# Design review: a minibinder against crossover junction endodeoxyribonuclease RusA

Target, RusA: METVRLELPIPPLVNHYWRHITIKGTPRTLISARGRDFRKNVMQIVGDEKKALKIDSRVKVNVVVCPPDRRKRDIDGYLKALLDSLTHAGVWLDDEQVDSIYITRGEVVKGGKAVVEILPMEV

Starting binder: SQREFDRAMERLFQAQYRQFYRDFEAFARANGGLSPRELDAIFERELMQFVDDFDAMEMREEALMQ

Structure prediction before any mutation:
Amino acid sequence: METVRLELPIPPLVNHYWRHITIKGTPRTLISARGRDFRKNVMQIVGDEKKALKIDSRVKVNVVVCPPDRRKRDIDGYLKALLDSLTHAGVWLDDEQVDSIYITRGEVVKGGKAVVEILPMEV
Amino acid sequence: SQREFDRAMERLFQAQYRQFYRDFEAFARANGGLSPRELDAIFERELMQFVDDFDAMEMREEALMQ
Repeated sequence: METVRLELPIPPLVNHYWRHITIKGTPRTLISARGRDFRKNVMQIVGDEKKALKIDSRVKVNVVVCPPDRRKRDIDGYLKALLDSLTHAGVWLDDEQVDSIYITRGEVVKGGKAVVEILPMEV
Repeated sequence: SQREFDRAMERLFQAQYRQFYRDFEAFARANGGLSPRELDAIFERELMQFVDDFDAMEMREEALMQ
């Protein structure tokens, strides 16, 4: 496979992507408004760039997250929303295919962004 | 800090969800003519609105922190 590169809006942190409730003792997970907006934006970008490739091979993912400000945020907190939304957009079949993730904090950028590269796992 | 804010917001979300659920139960009792299917549809719609309203408030409060 060729390298796939996407520039995305900054993902919501995981605790802003999912909401967890209980209905009559049964746990239920809902996607938040921020999560729905992020999924929609990722689907639009993936579709516009024709990157709904349904990759079925093992992949490596490199991520540069450029936060919108200097507020302290855990760098791994972006990953759940990012991987879920790429799966939902059809970039790959299942995020279980991701064998390696590298994530780096970039410069502060107004509005924030995430630059994602998807590469084949080296054999 | 962001962690302290997030923890406070989660606590508030769960407290408000408990009140939302109690309010829905009261609504269901007052509207005994509605079928279970009708009640489920109303619940799902109202729950989505509750989550959307909370997320909007949380985003506003988060912005004011800065």

Every structure and binding outcome here was predicted, not measured.

## Around the target's R19 and R71

Step 1 made D55N in the binder's second helix. D55 formed a salt bridge with the target's R19, lay against S32 and A33, and hydrogen-bonded to the A33 backbone. For predicted binding, the mutation was harmful, and the starting design remained the template, the best design so far. The mutant could not be placed reliably on RusA. Asparagine is close to aspartate in shape, so losing the charge with nothing in return was the likely cost.

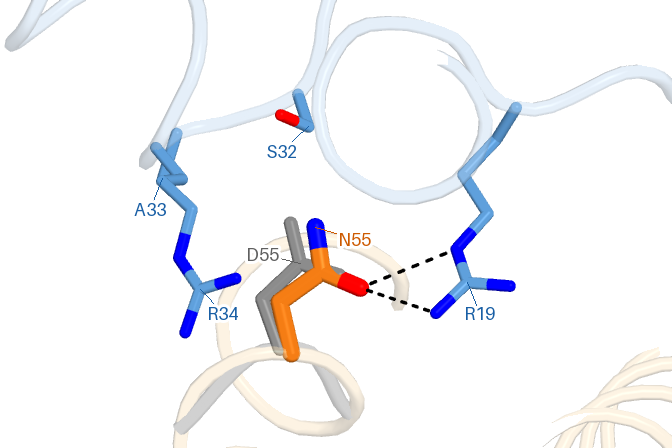
D55N with the target's R19, S32, A33 and R34; in close-ups the old side chain is gray, the new one orange and target residues blue. Dashes in these pictures mark polar contacts in a single prediction; the text goes by what most predictions agree on, which may be fewer bonds.

Step 2 made Q2E/E10I in the first helix, where Q2 rested on and hydrogen-bonded to the target's R71, and E10 paired with its R19. Introduced into this binder, the mutations had essentially no effect on modelled binding and were not kept. E2 only grazed the target's R71 and K72, and I10 found no lasting partner, suggesting that neither original contact was essential here.

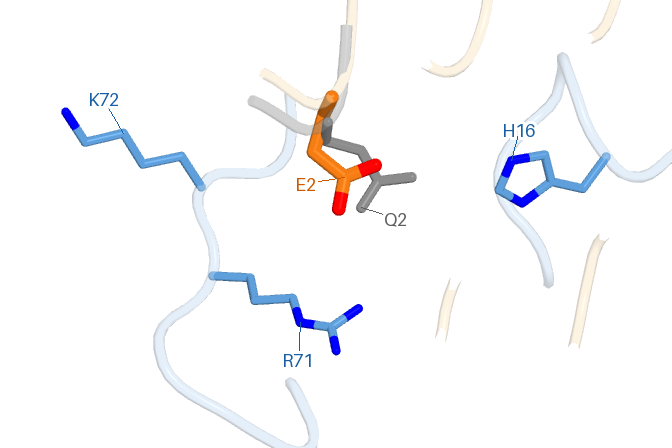
Q2E with the target's H16, R71 and K72.

Step 3, E10Q/F54Y, changed two neighbors of the target's R19: E10 formed a salt bridge with it, and F54 leaned on it from the second helix. The mutant's predicted binding was preserved, and the template stood. Y54 still lay against the arginine, as another aromatic ring might be expected to. Q10 had no stable contact and binder E44 lost its bridge to the target's R28, apparently at little net cost.

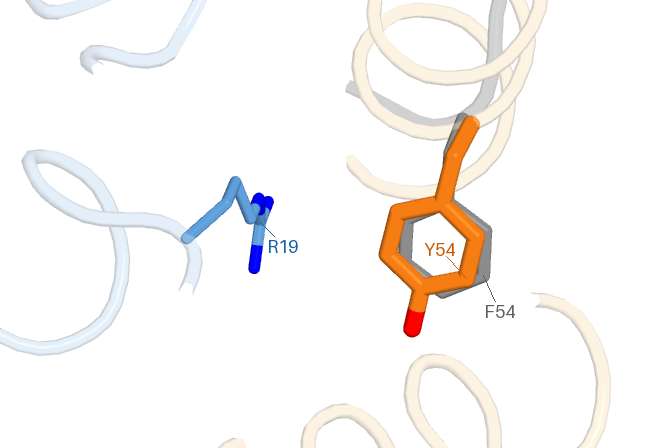
F54Y with the target's R19.

Step 4 made Q19E/D40H, one mutation in each helix, at positions with no consistent target contact. Computed binding was flat against the template, which was retained. Neither new residue engaged RusA, which probably explains why the changes in charge mattered so little.

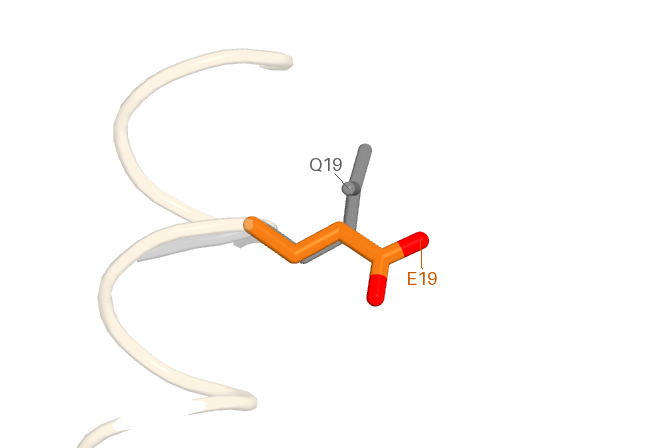
Q19E, with no target residue near enough to be drawn.

Step 5 made E62V/Q66L near the binder's C-terminus. E62 formed salt bridges with the target's R34 and R71, and Q66, just beyond the second helix, rested on R71. Adding the pair was predicted to make binding weaker, so it was dropped. No dependable bound arrangement emerged. Removing an acid from between two arginines was a plausible cause, although neither mutation was tested alone.

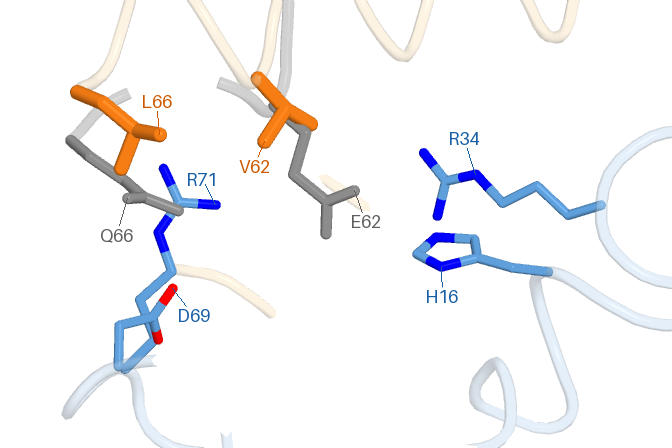
E62V/Q66L with the target's H16, R34, D69 and R71.

## The target's strands and the binder's N-terminus

Step 6 made Y17F/D40N. In the first helix, binder Y17 lay on the target's I21 and hydrogen-bonded to the T22 backbone, while binder D40 had no regular partner. With both introduced, the modelled complex was tighter, and this became the template.

F17 kept the I21 contact without the hydrogen bond, and N40 stayed unengaged. Binder Y21 settled onto the target's I23, while Q2 lost its hydrogen bond to the target's R71 and Q66 its contact there. A purely nonpolar ring may suit this isoleucine-bearing strand, but a contribution from D40N could not be excluded.

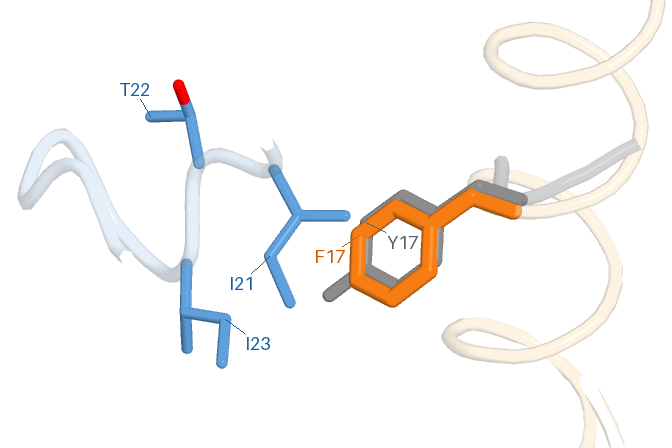
Y17F with the target's I21, T22 and I23.

Step 7 made V51H/D55S in the second helix. V51 only skimmed the target's R19 and L30 through A33; D55 bridged to R19, touched A33 and hydrogen-bonded to its backbone. For predicted binding, the pair was beneficial, and both mutations entered the template.

H51 fitted against the target's L30, I31 and S32, while S55 just brushed S32. Binder E10 regained a bridge to the target's R19, D52 took over the hydrogen bond to A33, and E62 bonded to the target's H16. Three binder-to-target contacts disappeared: D6 to H16, F54 to R19 and E58 to R34. The larger histidine and the replacement polar contacts may explain why giving up D55 was tolerated here, unlike in step 1.

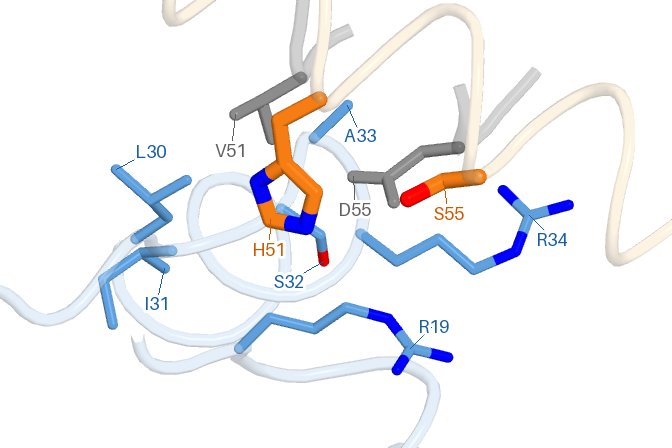
V51H/D55S with the target's R19, L30, I31, S32, A33 and R34.

Step 8 made R3Y at the start of the first helix, where R3 formed a salt bridge with the target's D74. In this binder, the mutation had no appreciable effect on computed binding and was left out. Y3 made no persistent contact, so this outlying bridge probably contributed little.

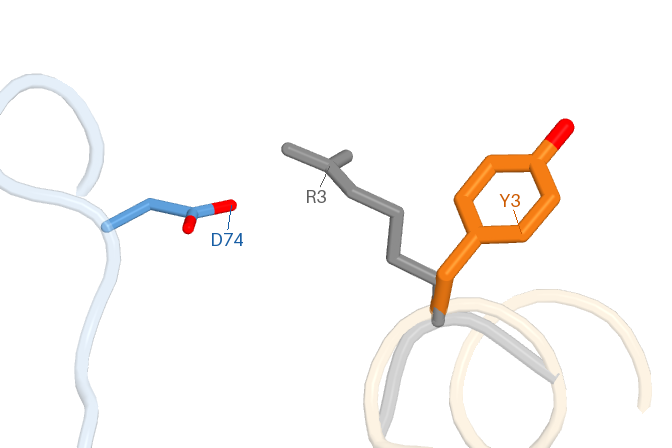
R3Y with the target's D74.

Step 9 made F17K/E58K. F17 covered the target's I21, and E58, in the second helix, paired with its R19. The mutant's predicted binding was greatly diminished, and the template was unchanged. No trustworthy complex was obtained. Either lysine could have been responsible: one brought a charge to a nonpolar patch, and the other replaced attraction to an arginine with likely repulsion.

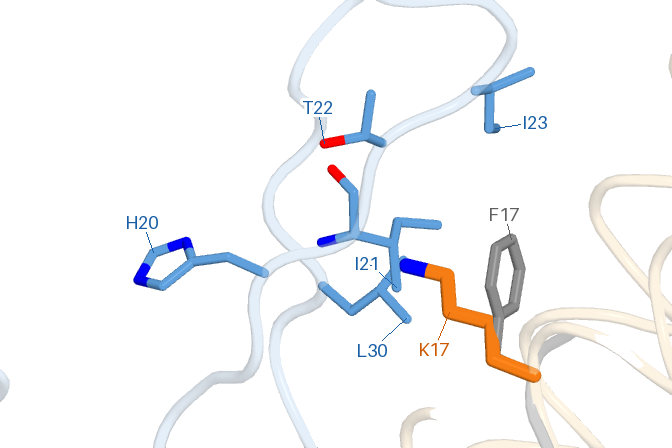
F17K, laid onto the template's pose, with the target's H20, I21, T22, I23 and L30.

## The second helix along the target's H16, R19 and R36

Step 10 made S55I, replacing a serine that had only slight contact with the target's S32. Modelled binding was up against the template, and the mutation was carried forward. I55 and binder M59 now both lay against the target's H16, H51 reached its W18, and Q66 hydrogen-bonded to the backbone of its K72. This single mutation earned the credit, probably by offering the histidine ring a nonpolar surface that serine lacked. Isoleucine and aspartate were never compared in the same background.

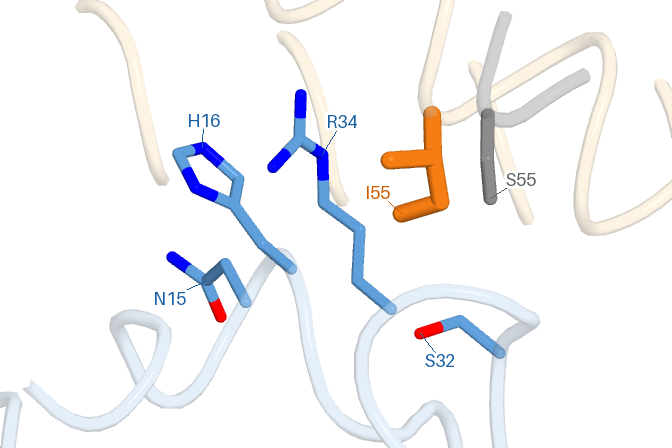
S55I with the target's N15, H16, S32 and R34.

Step 11 made M48Q/E58I. M48 lay along the target's R36, and E58 still bridged to its R19. With these introduced, the predicted complex was far weaker, and both were discarded. The binder's position was too uncertain to assign contacts. As in step 9, a large loss accompanied removal of E58, which pointed to its salt bridge without isolating it.

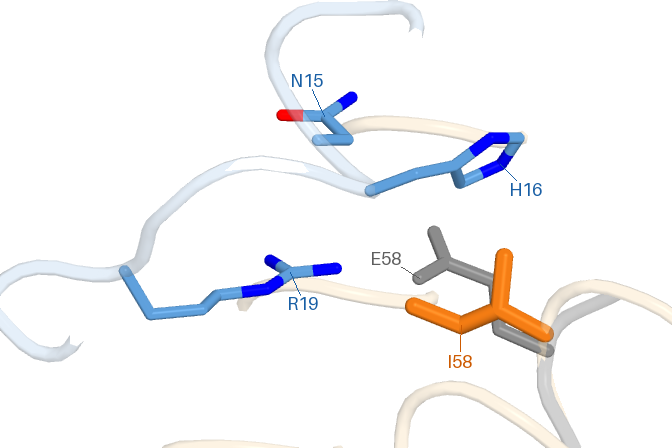
E58I, superimposed on the template's pose, with the target's N15, H16 and R19.

Step 12 made M48T/H51A, shortening the methionine on the target's R36 and the histidine that spanned its W18, R19, L30, I31 and S32. For predicted binding, the pair was inconsequential, so the template kept M48 and H51. T48 hardly reached R36, A51 retained only L30, and binder I55 gained contact with R19. That gain may have compensated, but the contacts did not fully explain the tolerance. H51 apparently mattered less than its broad footprint suggested.

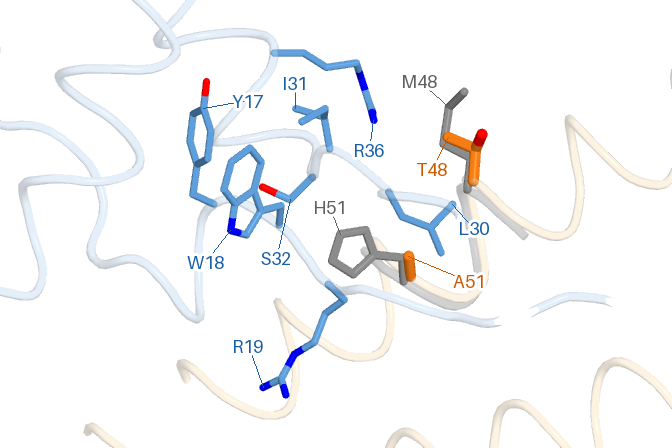
M48T/H51A with the target's Y17, W18, R19, L30, I31, S32 and R36.

## The target strand from R19 to I23

Step 13 made F13Q/E62D. F13, in the first helix, lay across the target's R19 and I21, and E62 hydrogen-bonded to its H16. Introduced together, the mutations severely impaired modelled binding and were rejected. The mutant had no well-defined placement. Glutamine probably could not replace the ring's nonpolar cover of the strand, and the shorter aspartate may also have fallen short of H16.

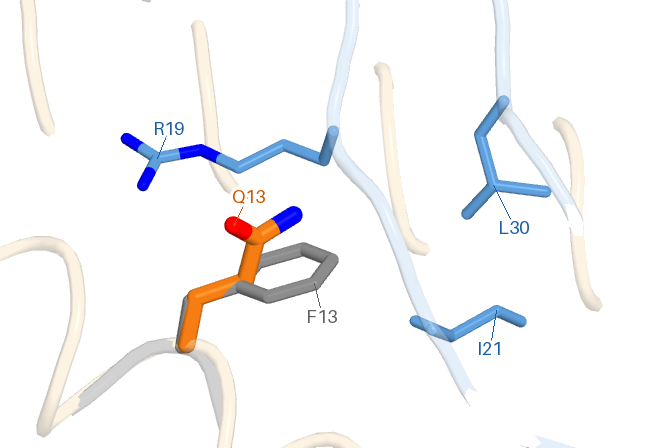
F13Q, overlaid on the template's pose, with the target's R19, I21 and L30.

Step 14 made E10Q/Y21N in the first helix, where E10 paired with the target's R19 and Y21 rested on its I23. The mutant's computed binding was sharply diminished, and the template stood. Q10 still hydrogen-bonded to R19, but N21 held no contact. Binder Q14 lost its bond to the target's H20 backbone, and H51 came away from R19. Since E10Q was tolerated in step 3, loss of the tyrosine was the likelier cause, although the template had changed since then.

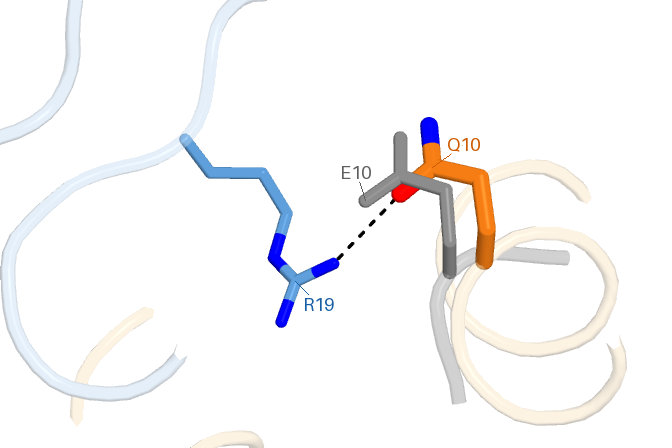
E10Q with the target's R19.

Step 15 made E10Q/F43S, again removing the acid facing the target's R19, along with a second-helix ring that sat on its I23. Predicted binding was far down against the template, and neither mutation was adopted. No reliable binding geometry was found. Read with step 14, this suggested that I23 needs bulky cover from both helices, though the shared E10Q could have contributed to both losses.

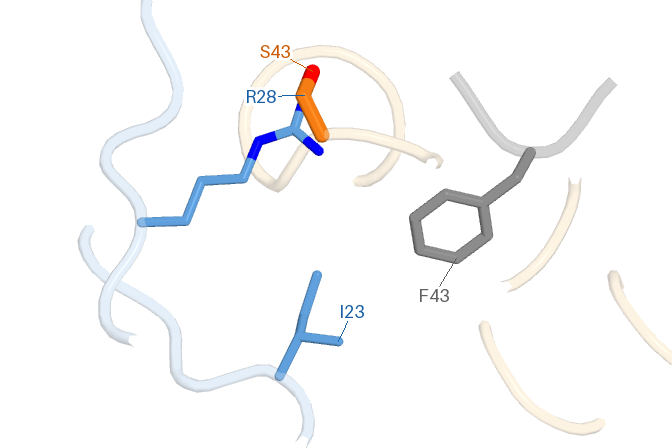
F43S, mapped onto the template's pose, with the target's I23 and R28.

Step 16 made E10Y/H51V. E10 bridged to the target's R19, and H51 touched its W18, R19 and L30 through S32. Adding the pair was predicted to make binding much weaker, and the template was retained. Y10 found no stable partner, and V51 touched only R19, which binder I55 also reached. Binder Q14 and Y21 lost their holds on the target's H20 and I23, respectively. With alanine tolerated at 51, a bulky tyrosine unsettling the first helix was a plausible cause, but valine's share remained unknown.

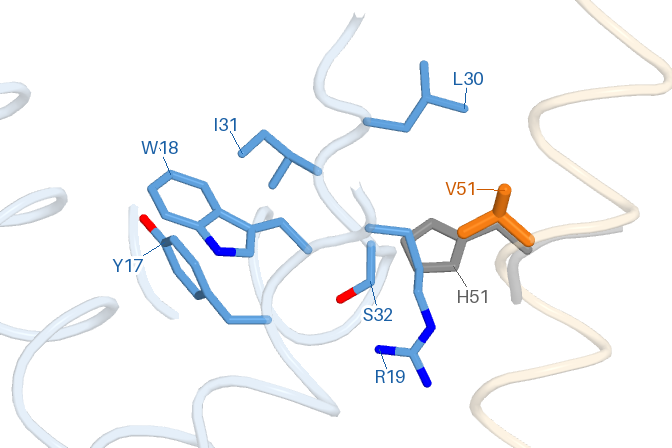
H51V with the target's Y17, W18, R19, L30, I31 and S32.

## The whole interface

The best design was the template from step 10, carrying Y17F/D40N/V51H/D55I relative to the start. Its predicted binding was far better than the starting binder's, and its interface was modelled with confidence.

Final binder: SQREFDRAMERLFQAQFRQFYRDFEAFARANGGLSPRELNAIFERELMQFHDDFIAMEMREEALMQ

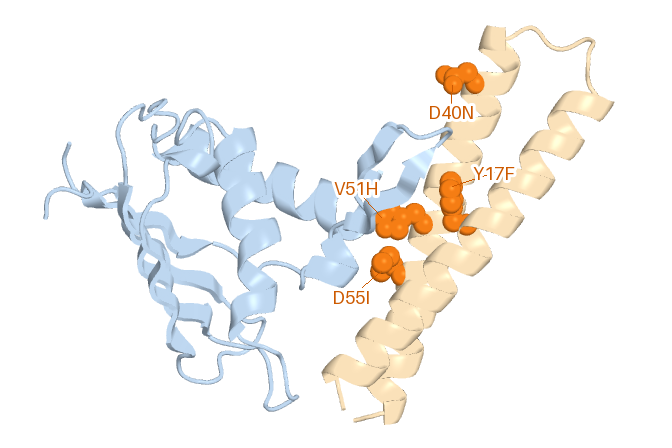
The final complex, with RusA pale blue, the binder pale orange and side chains that differ from the start as orange spheres.

The predictions favored large aromatic or aliphatic side chains over the target's I21, I23 and L30, supplied by binder F13, F17, Y21, F43 and L47, with Q14 hydrogen-bonding to the adjacent backbone. At binder position 55 they preferred isoleucine to serine against the target's H16, the only gain traced to a single mutation.

Around that nonpolar center, the favored design set acids against the target's arginines: binder E10 and E58 at R19, E44 at R28 and D52 at R36, with E62 bonding to the target's H16. Binder positions 2, 3, 19, 40, 48, 51 and 54 each accepted some change, and position 10 did so in the starting design.

The predictions argued against small, charged or amide side chains at binder positions 13, 17, 21 and 43, and against replacing E58, E62 or, in the final background, E10. Each of those warnings came from paired mutations, so the blame on any one residue remained an inference.